# Mutations in a minibinder against a MerR family regulator

The target was a MerR family transcriptional regulator from Eubacteriales, possibly a single domain of it: MEDIISMKKLSEQTGIKADTILYYEKIGILPRIERNNRGHRVYELKHKTRLDSIICLKKAGMSLEEIKKYLKLTISERNQMLSDHKKKLEEQMKEVQRIIEIKLKSTQN

The starting minibinder was: SKEEEVEELKENLREAIEIVRALKKSGVNESVVKLYIFFVFLEAFLTYEQLQDSGYSEEVVELFQELLREVN

Predicted structure:
């Protein structure tokens, strides 16, 4: 199994530009990355997993500062933070759920 | 099992993507579709975070990205 990922492969697999990956290391979103004997950064699957999560959270409207805080939280605290975000959307979601029910009934008919 | 929960999560995400596409075809307001996407994503992401001990699932991540791509 591939345990080591180059910067090029990581960038290709995540769709994140290399400069952005380096920035994430600088600001602590990724940990300090180890280097091989030739000085090249050595990434692992856990780093790809974290980047994939960050992409999703950004697309869902979280700022980098919110994501940085999120990544330092326990699982329970993360669940609470996400649940708080959902609660802010809940009133608007009541209208959305009604629209969905009407539109899906319409297409089935 | 955790594997069954991951498979259920994948099925729920596939259904959500189809619902989003159906809503768009029906002319539902873009802001309303976006709210649905974010709500479904947050719910699914919470579930996935709780399942991380079962192992990374590349397909789940790809489904998250496919869902969120519908925002624009």
């Amino acid at each position: 199994m591939e345990d080591i990922i180059s910067m090029k492969k990581l960038s290709e697999q995540t769709g994140i530009k290399a400069d952005t990956i380096l920035y994430y290391e600088k600001i602590g979103i990724l940990p300090r990355i180890e280097r091989n004997n030739r000085g090249h950064r050595v990434y692992e699957l856990k780093h790809k997993t974290r980047l994939d999560s960050i992409i999703c959270l950004k697309k869902a409207g979280m700022s980098l500062e919110e994501i940085k805080k999120y990544l330092k939280l326990t699982i329970s605290e993360r669940n609470q933070m996400l649940s708080d975000h959902k609660k802010k959307l809940e009133e608007q979601m009541k209208e959305v759920q009604r629209i969905i029910e009407i539109k899906l009934k319409s297409t089935q008919n | 099992s955790k594997e069954e929960e991951v498979e259920e999560l994948k099925e729920n995400l596939r259904e959500a993507i189809e619902i989003v596409r159906a809503l768009k075809k029906s002319g539902v307001n873009e802001s309303v579709v976006k709210l649905y996407i974010f709500f479904v994503f947050l719910e699914a992401f919470l579930t996935y975070e709780q399942l991380q001990d079962s192992g990374y699932s590349e397909e789940v991540v790809e489904l998250f990205q496919e869902l969120l791509r519908e925002v624009n």

All structures and binding effects here were computed and would need experimental confirmation.

1. A binder with arginine in place of Glu43, leucine in place of Glu49 and aspartate in place of Gln65 showed a large loss of predicted affinity. The helix 2 glutamates had formed salt bridges with target Lys86 and Arg78, respectively, while Gln65 on helix 3 only grazed the target. No reliable complex emerged. Charge repulsion between Arg43 and target Lys86 may have contributed, but the mutations could not be judged separately.

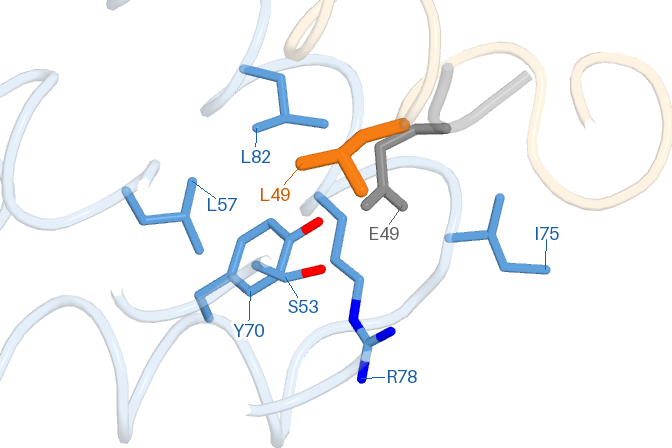
Leucine in place of Glu49 near target Tyr70, Ile75 and Arg78, with the old side chain gray, the new one orange and target residues blue. The close-ups each come from a single predicted structure, whose polar contacts are dashed; only those that persist from model to model count as bonds in the text.

2. Predicted affinity with threonine in place of Glu49 stayed about the same. The salt bridge to target Arg78 gave way to a hydrogen bond with target Asn79, suggesting that another polar contact could substitute. The starting design remained the parent.

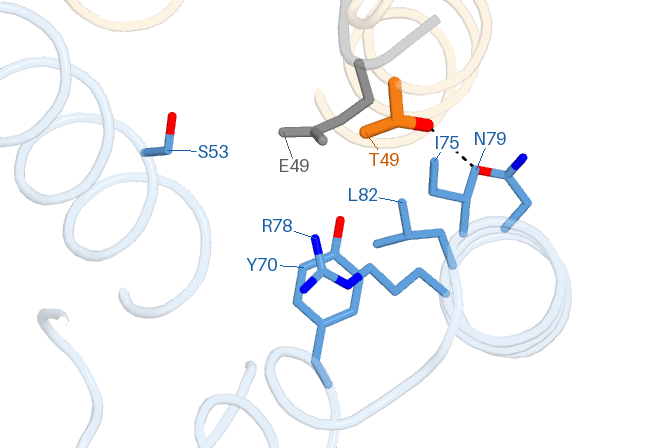
Threonine in place of Glu49, with target Arg78 and Asn79.

3. Threonine in place of Phe45 greatly weakened predicted binding. The helix 2 ring had rested against target Ser53, Leu57, Tyr70 and Leu82, and without it the binder could not be placed reliably. Threonine was probably too small and polar for this largely hydrophobic pocket.

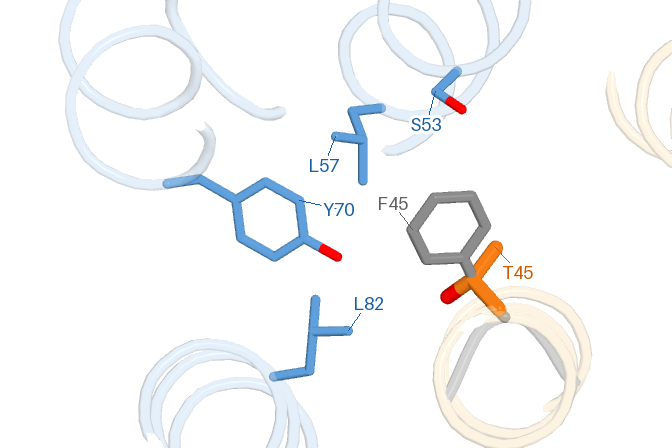
Threonine in place of Phe45, overlaid on the parent's pose, with target Leu57, Tyr70 and Leu82.

4. With aspartate in place of Glu49, predicted binding was far lower, and the binding mode became uncertain. Aspartate kept the charge but had less reach. Since threonine was tolerated, length alone was no explanation: the shorter side chain may have held its charge too far from target Arg78 to offset the cost of shedding water.

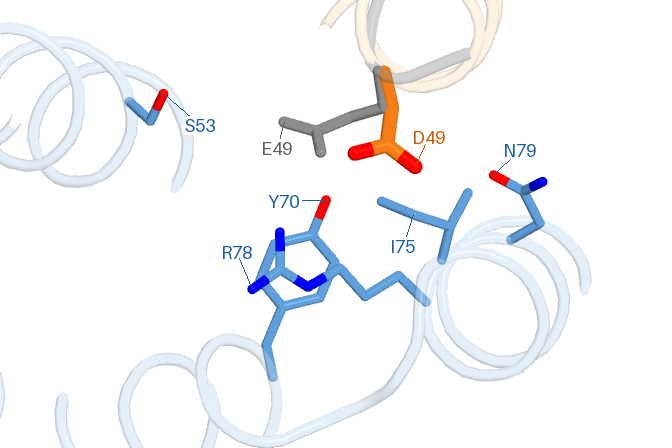
Aspartate in place of Glu49, overlaid on the parent's pose, with target Arg78 and Asn79.

5. As for tryptophan in place of Phe45, predicted binding improved greatly. The indole still lay against target Ser53, Leu57 and Leu82, and now also reached target Cys56 and hydrogen-bonded to target Tyr70. Elsewhere, binder Glu58 gained a salt bridge with target Lys48, while binder Phe41 left target Cys56 and Leu57. The larger ring probably filled the pocket better, and it offered an NH group that phenylalanine lacked. This design became the parent.

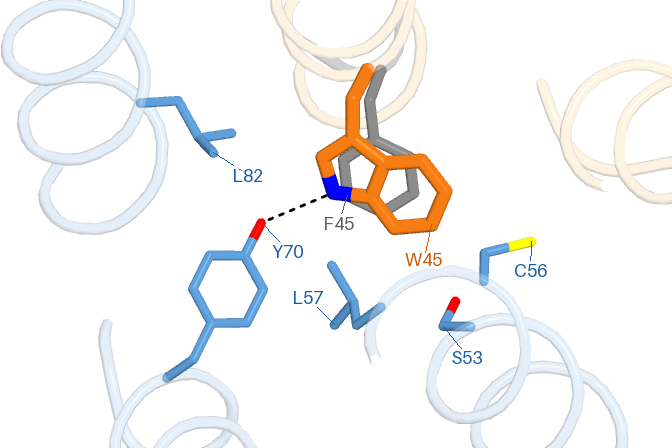
Tryptophan in place of Phe45, with target Ser53, Cys56, Leu57, Tyr70 and Leu82.

6. When phenylalanine was introduced in place of Ala22, with serines in place of Leu46 and Gln50, the predicted complex was about as tight as the parent's. On helix 1, Phe22 extended alanine's contact with target Leu104 to Lys103 and Thr107. On helix 2, position 46 lost its packing against target Leu82 and Ser83, and both serines hydrogen-bonded to target Asn79. Gains and losses may have cancelled, and the parent was kept.

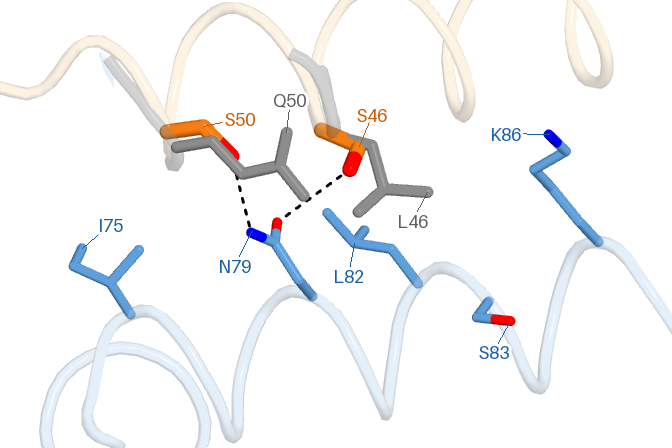
Serines in place of Leu46 and Gln50, with target Asn79, Leu82 and Ser83.

7. The variant with tyrosine in place of Gln52 lost predicted affinity. This loop glutamine had leaned on target Ile75, whereas tyrosine only brushed target Thr49, and binder Tyr56 lost its packing against target Asp52. The stiff ring may have fitted poorly where a flexible side chain had sat.

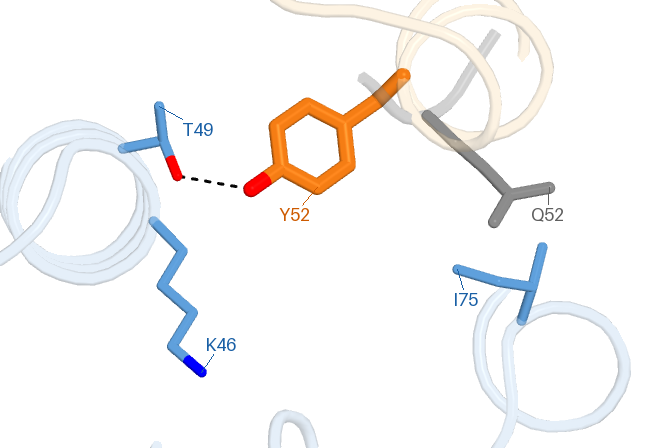
Tyrosine in place of Gln52, with target Thr49 and Ile75.

8. Predicted affinity with phenylalanine in place of Tyr36 went down sharply. The helix 2 tyrosine had covered target Met93, Val96 and Ile100, but phenylalanine reached only Ile100. No hydrogen bond to the target had been seen for the missing hydroxyl, so it may instead have helped position the ring.

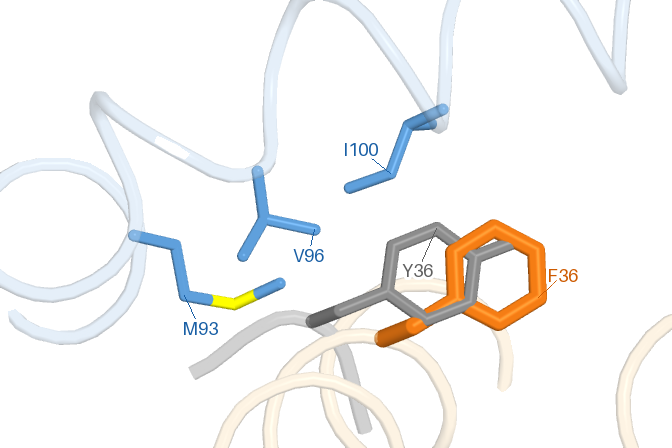
Phenylalanine in place of Tyr36, with target Met93, Val96 and Ile100.

9. Together, alanine in place of Val32, threonine in place of Phe41 and glutamine in place of Glu49 severely weakened predicted binding. Along helix 2, Val32 had touched target Val96 and Ile99, Phe41 had touched target Ala60, and Glu49 had engaged target Tyr70 and Arg78. No dependable model of the complex resulted. Hydrophobic bulk and a charge were removed at once, so no single mutation could be blamed.

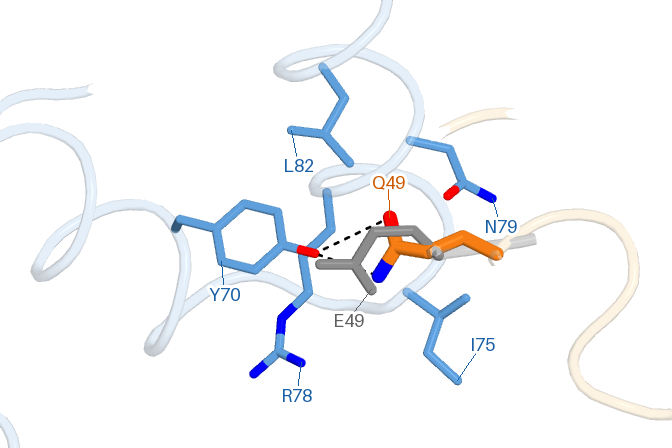
Glutamine in place of Glu49, with target Tyr70 and Arg78.

10. With lysine in place of Phe39, predicted binding was much lower, and the binder found no convincing position. This helix 2 ring had lain across target Lys86, Leu89, Glu90 and Met93. Despite the nearby glutamate, the site seemed to need a broad nonpolar surface, which a thin, charged side chain could not supply.

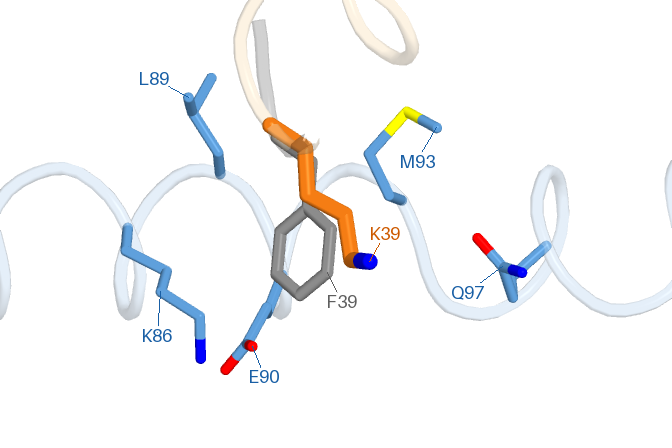
Lysine in place of Phe39, with target Lys86, Leu89, Glu90 and Met93.

11. In the case of leucine in place of Phe39, predicted binding suffered badly. Leucine kept contact with target Leu89, Glu90 and Met93 but not Lys86, and binder Leu23 and Val28 lost contacts around target Ile99, Ile100 and Lys103. Hydrophobicity alone was apparently insufficient without the ring's size and flat shape.

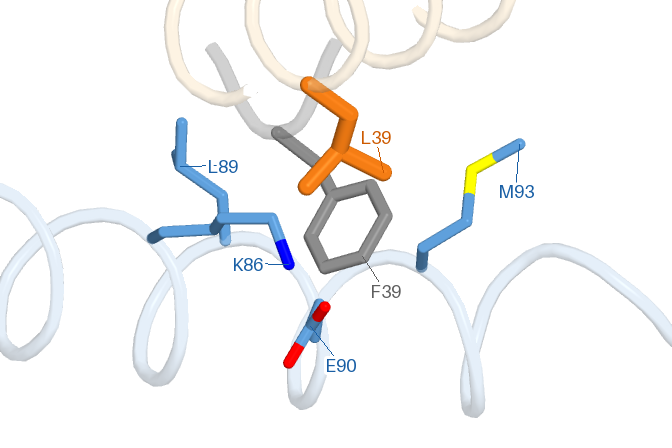
Leucine in place of Phe39, with target Lys86, Leu89, Glu90 and Met93.

12. When histidine was put in place of Tyr36, methionine in place of Gln52 and glycine in place of Leu68, the predicted complex was far weaker and its arrangement uncertain. Each original residue had contacted the target, with Leu68 on helix 3 lying against target Cys56, Lys59 and Ala60. Glycine removed that side chain and may have loosened the helix, but positions 36 and 52 had also proved sensitive, leaving the cause unresolved.

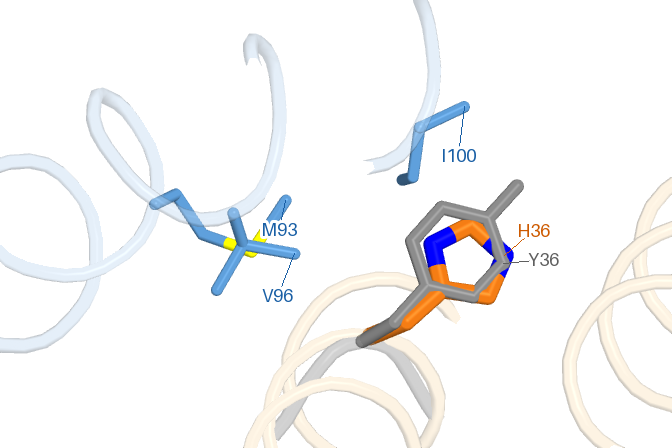
Histidine in place of Tyr36, overlaid on the parent's pose, with target Met93, Val96 and Ile100.

13. The variant with methionine in place of Ile19 showed a large loss of predicted affinity and no trustworthy binding mode. This helix 1 isoleucine had made only glancing contact with target Leu104, too little to explain the result. It may have supported the binder's own fold.

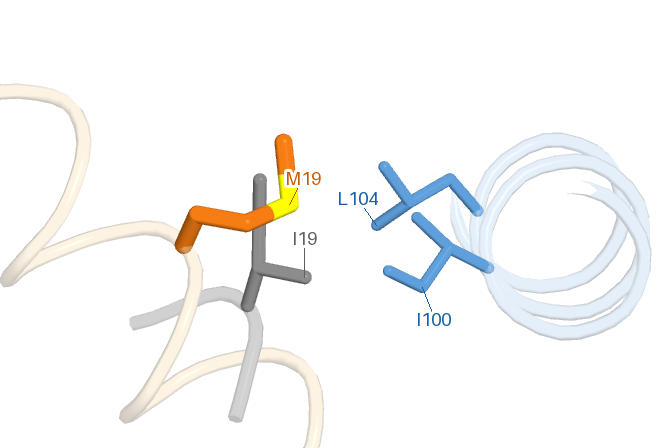
Methionine in place of Ile19, with target Ile100 and Leu104.

14. Predicted affinity with lysine in place of Val61 fell steeply. The helix 3 valine had sat against target Asp52. Although lysine could in principle have paired with that acid, no reliable complex formed in the model. Perhaps it was too long, or was repelled by target Lys48.

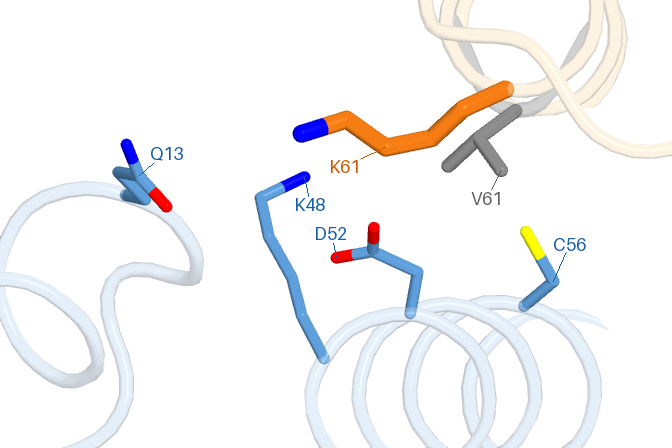
Lysine in place of Val61, with target Lys48 and Asp52.

15. Isoleucine in place of Leu35, valine in place of Ile37 and lysine in place of Gln50, all on helix 2, together improved predicted binding. Ile35 kept leucine's contacts with target Gln92 and Val96 and added Met93, while binder Leu42 regained target Lys86. Position 37 had no lasting target contact before or after, and position 50 lost a faint one with target Asn79. Closer hydrophobic packing was a plausible cause, but no mutation was tested alone. All three were carried into the new parent.

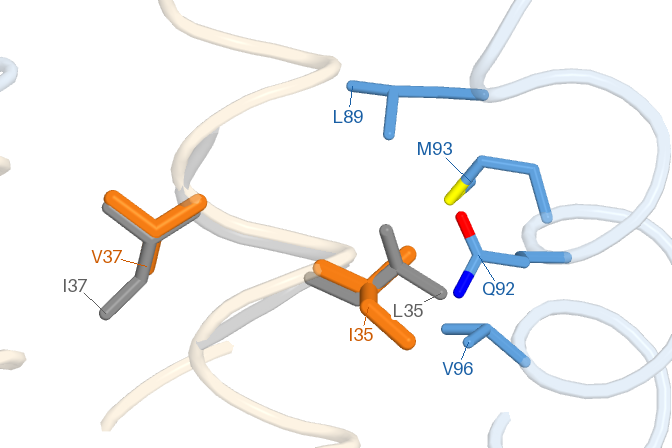
Isoleucine in place of Leu35 and valine in place of Ile37, with target Gln92, Met93 and Val96.

16. With lysine in place of Phe38, predicted binding held roughly steady. This helix 2 position exchanged contact with target Ala60 for contact with target Leu89, presumably through lysine's hydrocarbon stem. Unlike its neighbor at position 39, the ring appeared dispensable. The parent was retained.

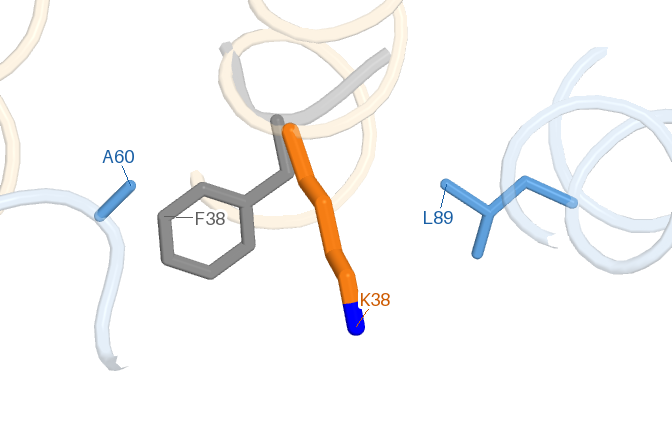
Lysine in place of Phe38, with target Ala60 and Leu89.

17. Turning to asparagine in place of Tyr48, predicted binding suffered greatly. This helix 2 tyrosine had only skimmed target Ser53, and asparagine made no lasting target contact. Yet binder Trp45, Glu49 and Tyr56 lost interactions with target Cys56, Tyr70 and Lys48, respectively. The ring may therefore have braced its neighbors.

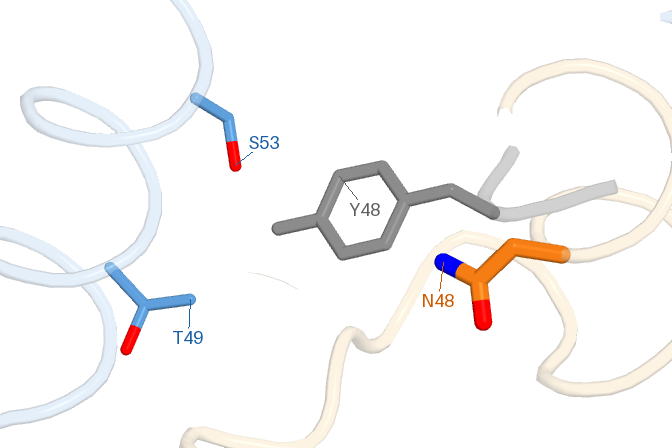
Asparagine in place of Tyr48, with target Thr49 and Ser53.

18. When serine was introduced in place of Tyr48, the predicted complex was much weaker. Serine also failed to hold the target, and the same neighboring interactions vanished. A new hydrogen bond from binder Gln65 to target Asp52 did not compensate. This repetition supported a structural role for the tyrosine.

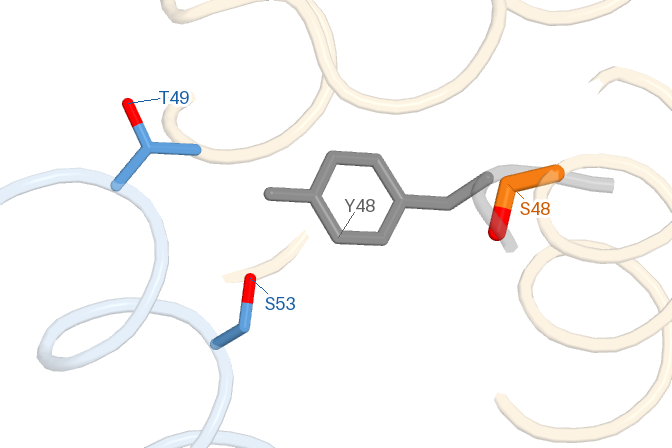
Serine in place of Tyr48, with target Thr49 and Ser53.

19. The variant with alanine in place of Phe39 showed a large loss of predicted affinity. Its methyl group touched only target Met93, abandoning Lys86, Leu89 and Glu90. As with lysine and leucine, the likely reason was loss of the broad aromatic face.

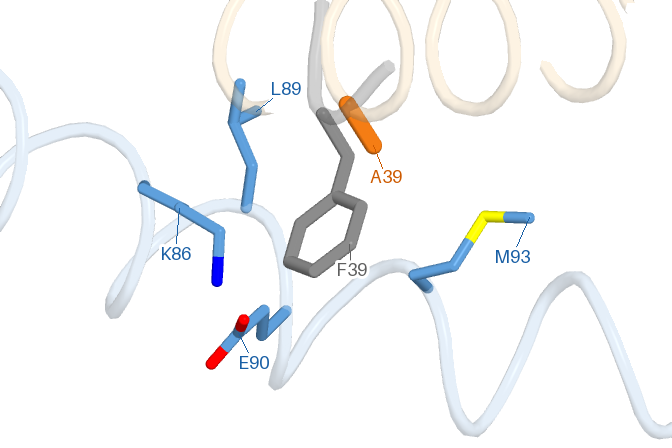
Alanine in place of Phe39, with target Lys86, Leu89, Glu90 and Met93.

Design 15 was the best overall, with a confidently modelled interface and far better predicted binding than the start. It carried Ile35, Val37, Trp45 and Lys50: SKEEEVEELKENLREAIEIVRALKKSGVNESVVKIYVFFVFLEAWLTYEKLQDSGYSEEVVELFQELLREVN

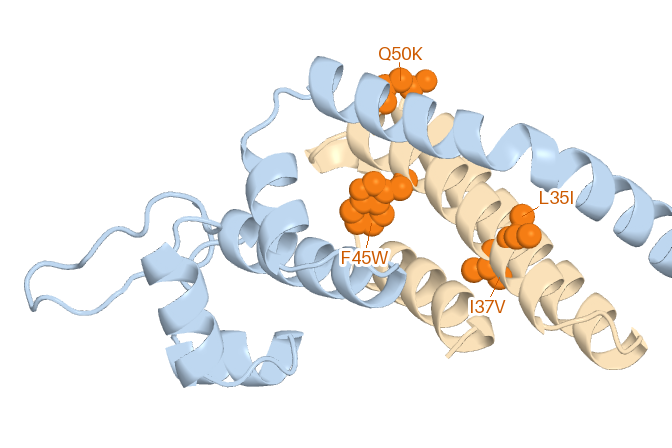
The final complex, with the target pale blue, the binder pale orange and side chains differing from the start as orange spheres.

The predictions favored a binder whose second helix presented large aromatic side chains to the target's helices. Trp45 suited the pocket around target Leu57, Tyr70 and Leu82, combining bulk with a hydrogen bond. Phe39 and Tyr36, with Ile35 beside them, covered the hydrophobic stretch from target Leu89 to Ile100. Binder Glu43, Glu49 and Glu58 complemented target Lys86, Arg78 and Lys48, although threonine could serve at position 49 in the starting design. Binder position 38 tolerated lysine.

The predictions disfavored smaller or charged replacements for binder Phe39, threonine at 45, phenylalanine at 36, aspartate at 49, tyrosine at 52 and lysine at 61. They also favored keeping binder Ile19 and Tyr48, whose sparse target contacts understated their apparent importance.